Designing a nanobody against a ParB/Sulfiredoxin domain-containing protein

How does a binder grip a surface where charged and greasy side chains lie side by side? This largely helical site, on a ParB/Sulfiredoxin domain-containing protein from Actinomycetes, mixes arginines and histidines with tryptophan and aliphatic residues. Each polar group that a binder buries gives up its water and needs something in return.

Target sequence: MVARPGCSPAGQSERAGPWARRRWQQEPEEHDYPAAASYLSLIAPSEVVEATVSALRSAPINTHKAKDVLGASQLPLLPRDNKHVDHDLHKIAKNKPLSPVLIIRGHLTCGIPAQIADGYHRVCASYHVDENVNIPARIADYPR

Starting nanobody (VHH): EVQLVESGGGLVQAGGSLRLSCVASGIPVSTNQLAWYRQPPGNERDWVATIVAEYTFYADSVKGRFTVSRDNAKNTLYLQMNSLEPEDTATYYCWDANNDIWGQGTLVTVSS

Predicted starting complex, target first:
Amino acid sequence: MVARPGCSPAGQSERAGPWARRRWQQEPEEHDYPAAASYLSLIAPSEVVEATVSALRSAPINTHKAKDVLGASQLPLLPRDNKHVDHDLHKIAKNKPLSPVLIIRGHLTCGIPAQIADGYHRVCASYHVDENVNIPARIADYPR
Amino acid sequence: EVQLVESGGGLVQAGGSLRLSCVASGIPVSTNQLAWYRQPPGNERDWVATIVAEYTFYADSVKGRFTVSRDNAKNTLYLQMNSLEPEDTATYYCWDANNDIWGQGTLVTVSS
């Protein structure tokens, strides 16, 4: 797996470490938001989807461990031989950054898990590397 | 403090084999994402192979001919290169993705 081809001889005194910054883009891709909208349209009406995607666009990036993202979402770890997981593992190997994940916060007292609106395969690929790897995500709440 | 030192390069005939070594200090080979790159004369550095966790990945041009592996007891990364072709002539570098540290490189020359 290749995270970054070296033009720098040493990774000294970095705030987050070069590996962490180079593995992930700073922001989601523009096409990730329509993908999240498509997912959310299965569980919410269009006006809620639009509001939620708008909230995702403006949400700050926070990090969570891959295992915690899957756990909070109640989603299984997809195997390496899943075509899309393998594709993301190849991106990691070739030092191609992954886009941050889009998450809708769950509701503990209502038993509602977090929703990975976009990036489930990227979480799984990252988990295969290390279950404790930090996943950058934009996290939005359901609208009231 | 983190160092990677490549060795094992040299002159080899086409069709031959060579094993490169990358000895690491200051990092655990067992847990880091490690890669081999190569820079052909007058060209950019190209990705060759990666090892991370239990997985290995290869550039299309080397699949089936090259094998990346590691020996955790010796803290060493290897690249076994078989069926070498003149196009494999390059300086080979190991890279630790976790720290963004490169070795000094080892020259491989494949003669026809």
């Amino acid at each position: 797996m290749v995270a970054r081809p070296g033009c720098s001889p040493a990774g000294q005194s970095e705030r987050a470490g070069p590996w962490a910054r180079r593995r992930w883009q700073q922001e989601p891709e523009e096409h990730d938001y329509p993908a999240a909208a498509s997912y959310l349209s299965l569980i919410a009406p269009s006006e809620v989807v639009e509001a939620t995607v708008s909230a995702l666009r403006s949400a700050p990036i926070n990090t969570h461990k891959a295992k915690d993202v899957l756990g909070a979402s109640q989603l299984p770890l997809l195997p390496r031989d899943n075509k899309h997981v393998d594709h993301d593992l190849h991106k990691i190997a070739k030092n191609k950054p992954l886009s941050p994940v889009l998450i809708i916060r769950g509701h503990l007292t209502c038993g509602i898990p977090a929703q990975i609106a976009d990036g489930y395969h990227r979480v799984c690929a990252s988990y295969h590397v290390d279950e404790n790897v930090n996943i950058p995500a934009r996290i939005a709440d359901y609208p009231r | 403090e983190v160092q990677l030192v490549e060795s094992g390069g040299g002159l080899v005939q086409a069709g031959g084999s060579l094993r490169l070594s990358c000895v690491a200090s200051g990092i655990p080979v067992s847990t880091n994402q490690l890669a081999w790159y190569r820079q052909p004369p007058g060209n950019e550095r190209d990705w060759v192979a990666t090892i991370v966790a239990e997985y290995t990945f290869y550039a299309d041009s080397v699949k089936g001919r090259f094998t990346v592996s590691r020996d955790n007891a010796k803290n060493t990364l290897y690249l076994q290169m078989n069926s070498l072709e003149p196009e494999d002539t390059a300086t080979y570098y190991c890279w630790d993705a976790n720290n963004d540290i490169w070795g000094q490189g080892t020259l491989v020359t494949v003669s026809s």

All structures and binding effects here are computed predictions, not measurements. Numbering runs sequentially along each chain, without an antibody scheme. Each design makes one edit to the running best, initially the starting nanobody.

1. How does Thr31→Ser rate as a change to binding? Prediction: neutral, most likely. Neither side chain at this CDR1 position keeps a steady hold on the target, so the missing methyl probably matters little. The pose shifts and the binder's Trp95 reaches the target's Arg22, but Thr31 stays.

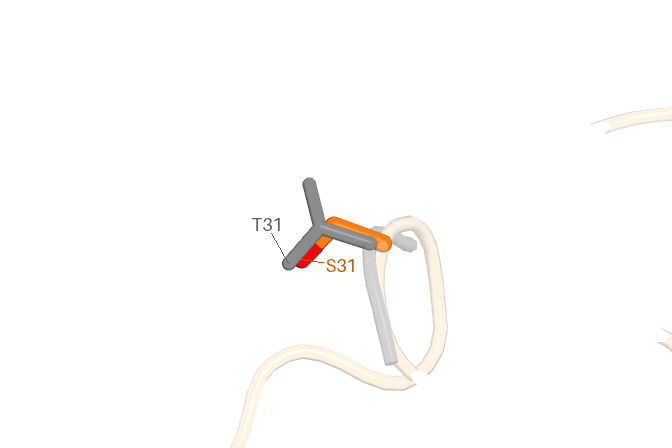
Thr31→Ser, with no target residue near enough to draw; close-ups show the old side chain in gray, the new in orange and target residues in blue. In every panel, a dashed line is a polar contact in that particular model; the text goes by what most predictions agree on, which may be fewer bonds.

2. Does Ala97→Asp cost us anything in binding? Prediction: yes, a great deal. In CDR3, alanine only grazes the target's Trp19. Aspartate forms salt bridges with the target's Arg22 and Arg23 and a backbone hydrogen bond to Arg22, while the pose shifts and the binder's Trp95 meets Arg22. These gains do not explain the loss; perhaps stripping water from the carboxylate costs more than they repay. Ala97 stays.

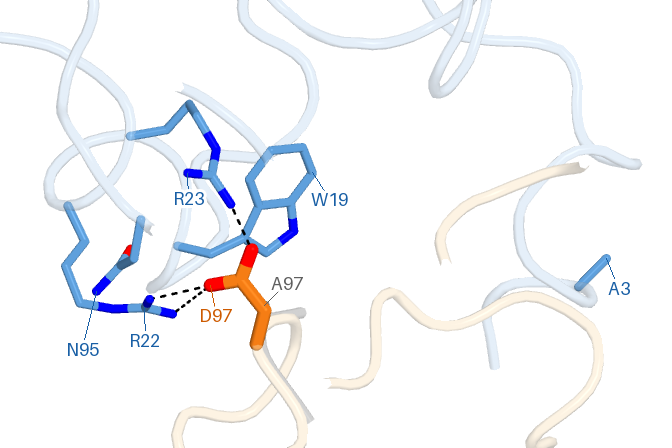
Ala97→Asp with the target's Trp19, Arg22, Arg23 and Asn95.

3. What consequence does Thr50→Pro have? Prediction: binding becomes much weaker. This CDR2 threonine rests against the target's Ala93 and hydrogen-bonds to its backbone. The variant cannot be placed reliably, so its contacts are unknown. Proline has no hydroxyl for that bond and may also distort the binder's strand. Thr50 stays.

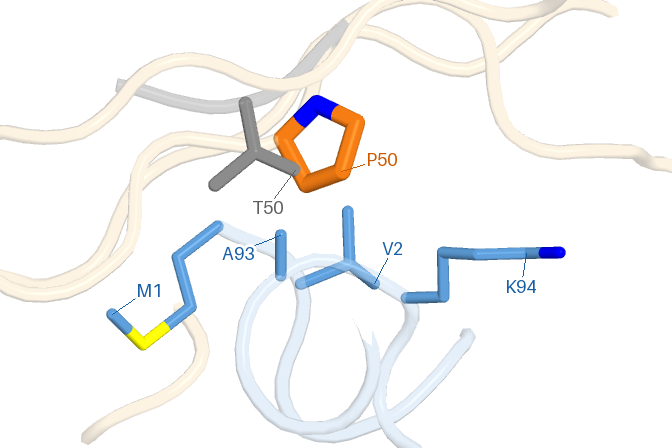
Thr50→Pro, laid onto the earlier pose, with the target's Ala93 and Lys94.

4. Is the Tyr55→Met variant a stronger binder than the running best? Prediction: yes, stronger. Tyrosine, in CDR2, lies against the target's Arg80 and His128 and hydrogen-bonds to the histidine. Methionine gives up that bond but touches both residues and adds Leu89 and Val129. The pose shifts, and the binder's Phe57 leaves Arg80. A flexible, nonpolar chain seems to fit this patch better than a rigid ring. Met55 joins the running best.

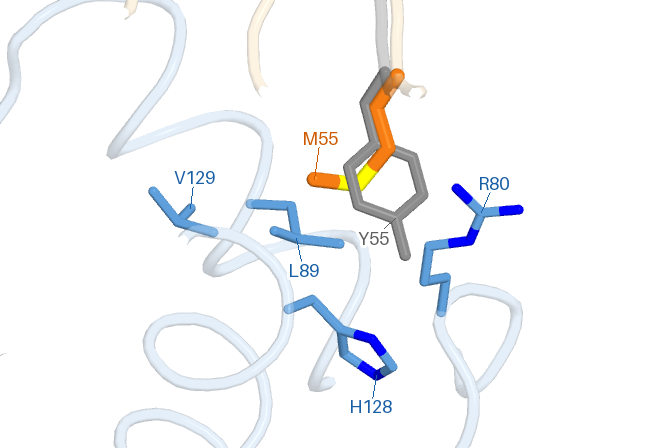
Tyr55→Met with the target's Arg80, Leu89, His128 and Val129.

5. Which label suits Phe57→Trp: beneficial, detrimental or neutral? Prediction: detrimental. Both rings at this CDR2 position contact the target's Leu89, His90 and Ala93, so the contacts leave the loss unexplained. The larger indole may sit less comfortably against the helix. Phe57 stays.

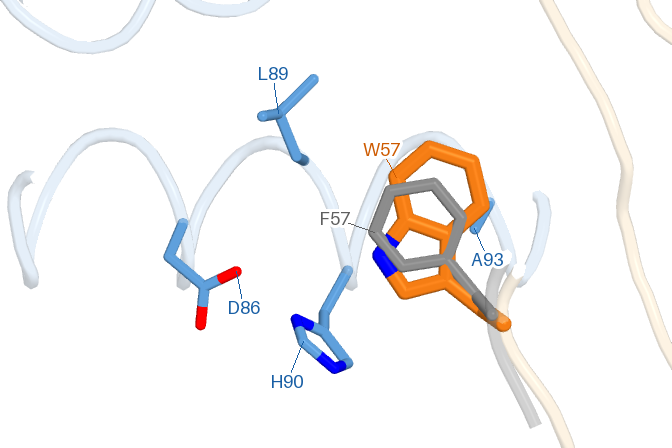
Phe57→Trp with the target's Asp86, Leu89, His90 and Ala93.

6. How does Asn98→Tyr rate? Prediction: neutral, most likely. Asparagine in CDR3 leans on the target's Trp19, and tyrosine does the same. The added ring finds no new partner and apparently earns nothing. The running best keeps Asn98.

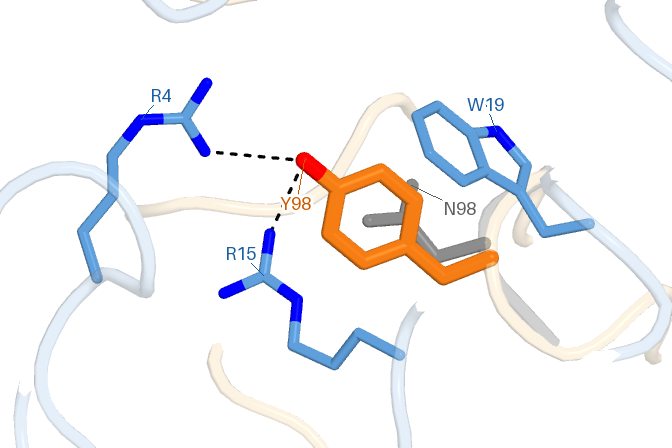
Asn98→Tyr, with the old binder laid onto the new pose, and the target's Arg4, Arg15 and Trp19.

7. Does Asp100→Tyr cost us any binding? Prediction: no cost; binding holds. This CDR3 aspartate touches the target's Arg22 and forms a salt bridge with it. Tyrosine keeps the contact in a shifted pose but cannot pair charges. The bridge is probably worth little, as is common where water competes. Asp100 stays.

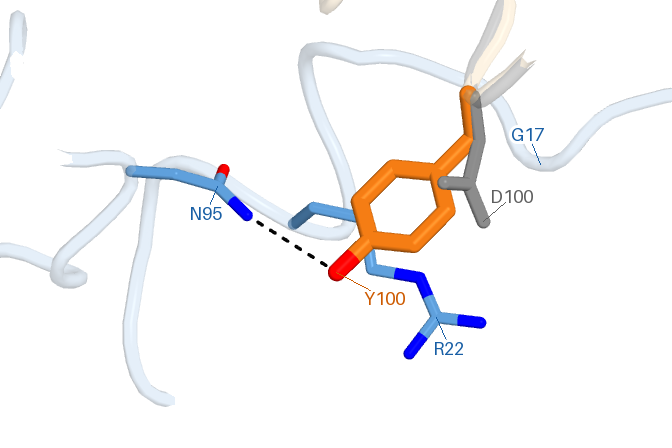
Asp100→Tyr, with the old binder laid onto the new pose, and the target's Gly17, Arg22 and Asn95.

8. What does Thr50→Val do to binding? Prediction: it becomes much weaker. Valine has nearly threonine's shape, with a methyl replacing the hydroxyl. It still touches the target's Ala93 but loses the hydrogen bond to its backbone. The binder's framework residue Trp47 also loses its hydrogen bond and packing there. The hydroxyl appears to anchor this part of the interface, and Thr50 stays.

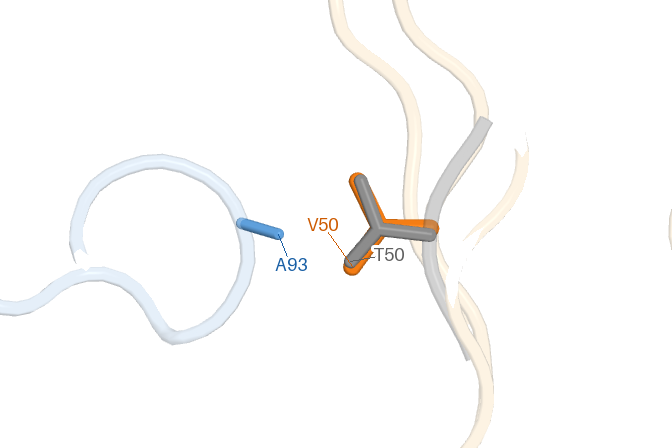
Thr50→Val with the target's Ala93.

9. Is the Asn98→Gly variant stronger than the running best? Prediction: no, about equivalent. Glycine gives up the contact with the target's Trp19 and merely brushes Pro18, and the binder's Trp47 loses its hydrogen bond to the target's Ala93. Since neither enlarging nor removing the side chain matters much, position 98 seems to contribute little. Asn98 stays.

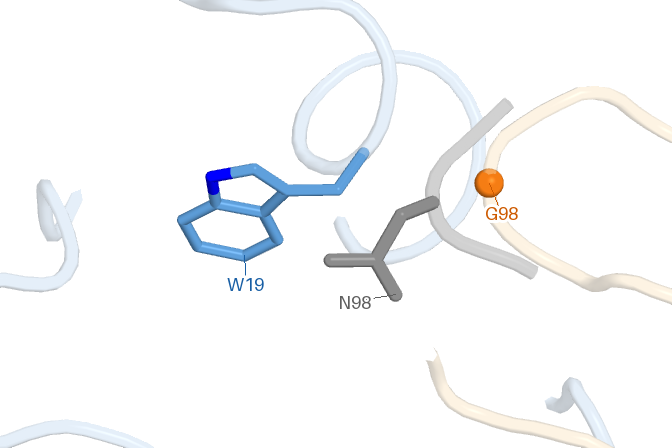
Asn98→Gly with the target's Trp19.

10. Is Asp100→Glu beneficial, detrimental or neutral? Prediction: neutral. Glutamate carries the same charge on a longer chain and still touches the target's Arg22, but the salt bridge disappears. As with tyrosine, that pairing looks dispensable. Asp100 stays.

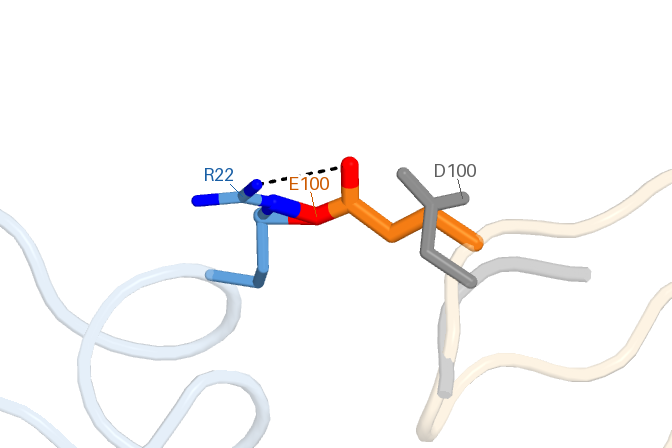
Asp100→Glu with the target's Arg22.

11. How does Phe57→Gly rate? Prediction: very harmful, most likely. The edit removes the ring that covers the target's Leu89, His90 and Ala93, and no trustworthy pose emerges. Together with the tryptophan result, this suggests that the spot needs a substantial side chain of about phenylalanine's size. Phe57 stays.

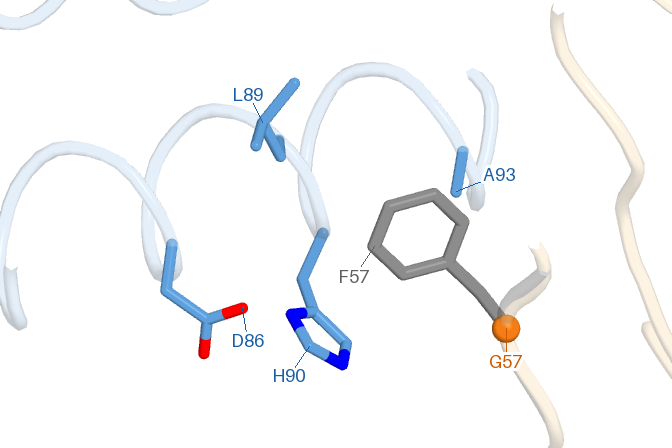
Phe57→Gly, laid onto the earlier pose, with the target's Asp86, Leu89, His90 and Ala93.

12. Does Val52→Ser cost us anything? Prediction: yes, some binding is lost. Valine in CDR2 sits against the target's Val129, whereas the smaller, polar serine hardly reaches it. The binder's Ala97 gains contact with the target's Trp19, but that apparently cannot replace the hydrophobic pairing. Val52 stays.

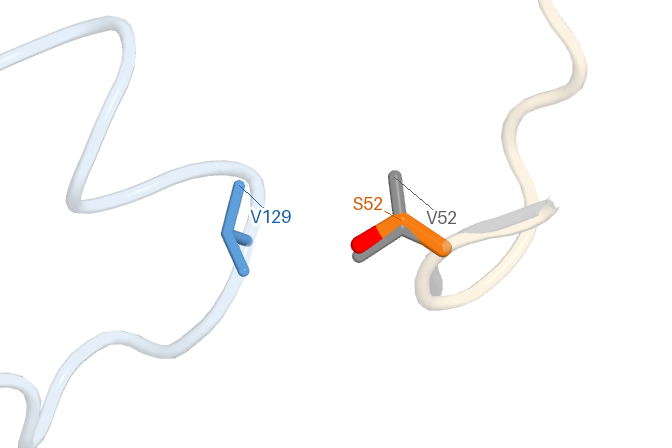
Val52→Ser with the target's Val129.

13. What consequence does Ala97→Phe have? Prediction: binding becomes stronger. In the running best, alanine makes backbone hydrogen bonds to the target's Trp19 and Arg22. Phenylalanine keeps the one to Arg22 and spreads across Trp19, Arg22, Arg23 and Asn95, while the binder's Asp100 loses its salt bridge. Arginine offers flat and aliphatic surfaces as well as charge, which may explain why a ring suits a place where aspartate fares badly. Phe97 joins Met55 in the running best.

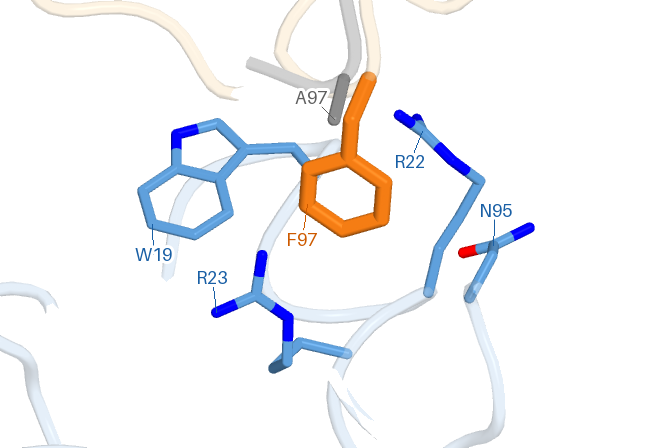
Ala97→Phe with the target's Trp19, Arg22, Arg23 and Asn95.

14. Is the Met55→Tyr variant stronger than the running best? Prediction: no, weaker. Tyrosine restores the hydrogen bond to the target's His128, and the binder's Phe57 regains the target's Arg80, but position 55 loses hold of Leu89 and Val129. The broader nonpolar contact again seems worth more, now with Phe97 present. Met55 stays.

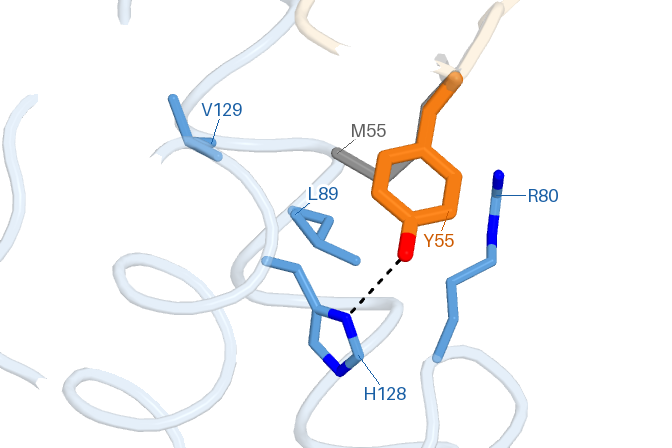
Met55→Tyr with the target's Arg80, Leu89, His128 and Val129.

15. Which label fits Thr50→Gly: beneficial, detrimental or neutral? Prediction: detrimental. Glycine loses both the hydrogen bond and the packing at the target's Ala93, and CDR2 rearranges its contacts. The binder's Val52 trades the target's Val129 for Ile92 and Ala93, its Ala53 backbone hydrogen-bonds to Arg80, and its Met55 loses Leu89 and His128. All three replacements lack threonine's hydroxyl, a plausible shared cause of their losses. Thr50 stays.

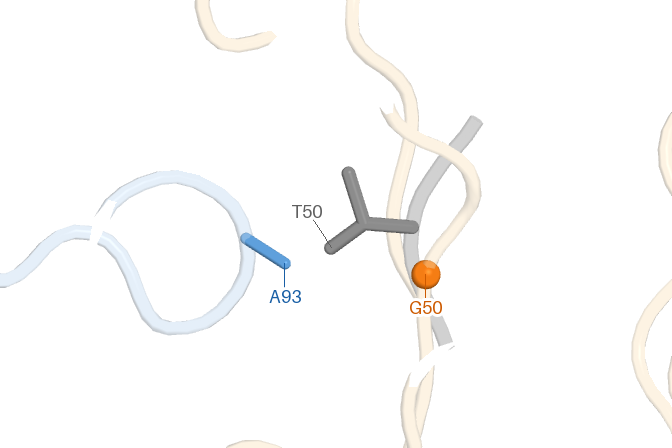
Thr50→Gly with the target's Ala93.

The best design overall is design 13, carrying Tyr55→Met and Ala97→Phe. It is predicted to bind more strongly than the start, and its interface is modelled with confidence.

Final sequence: EVQLVESGGGLVQAGGSLRLSCVASGIPVSTNQLAWYRQPPGNERDWVATIVAEMTFYADSVKGRFTVSRDNAKNTLYLQMNSLEPEDTATYYCWDFNNDIWGQGTLVTVSS

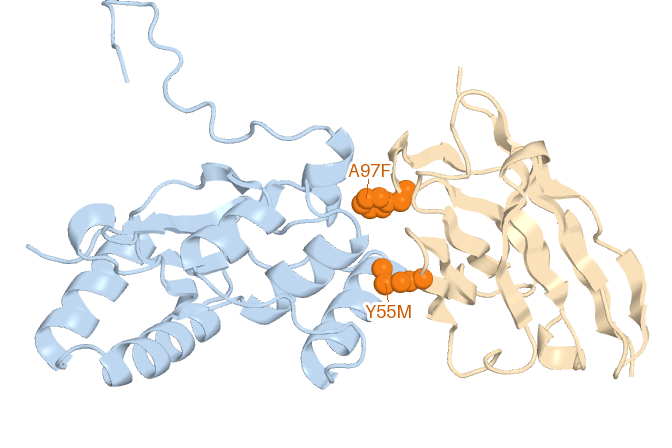
The final complex, with the target in pale blue, the binder in pale orange and the side chains that differ from the start as orange spheres.

So what does this target want from a binder? The predictions favor nonpolar packing around a well-placed hydrogen bond. In CDR2, they favor threonine at 50 to bond with the backbone of the target's Ala93, valine at 52 against Val129, flexible methionine at 55 across Arg80, Leu89, His128 and Val129, and phenylalanine at 57 over Leu89, His90 and Ala93. In CDR3, they favor an aromatic ring at 97 against the target's Trp19 and neighbouring arginines. The binder's Gln33, Trp47, Ala53 and Trp95 also make modelled contacts but remain untested, while positions 31, 98 and 100 tolerate the edits tried.

The predictions argue against removing the hydroxyl at 50, placing a small polar residue at 52, returning to tyrosine at 55, enlarging or deleting the ring at 57, and putting aspartate at 97 simply because arginines lie nearby.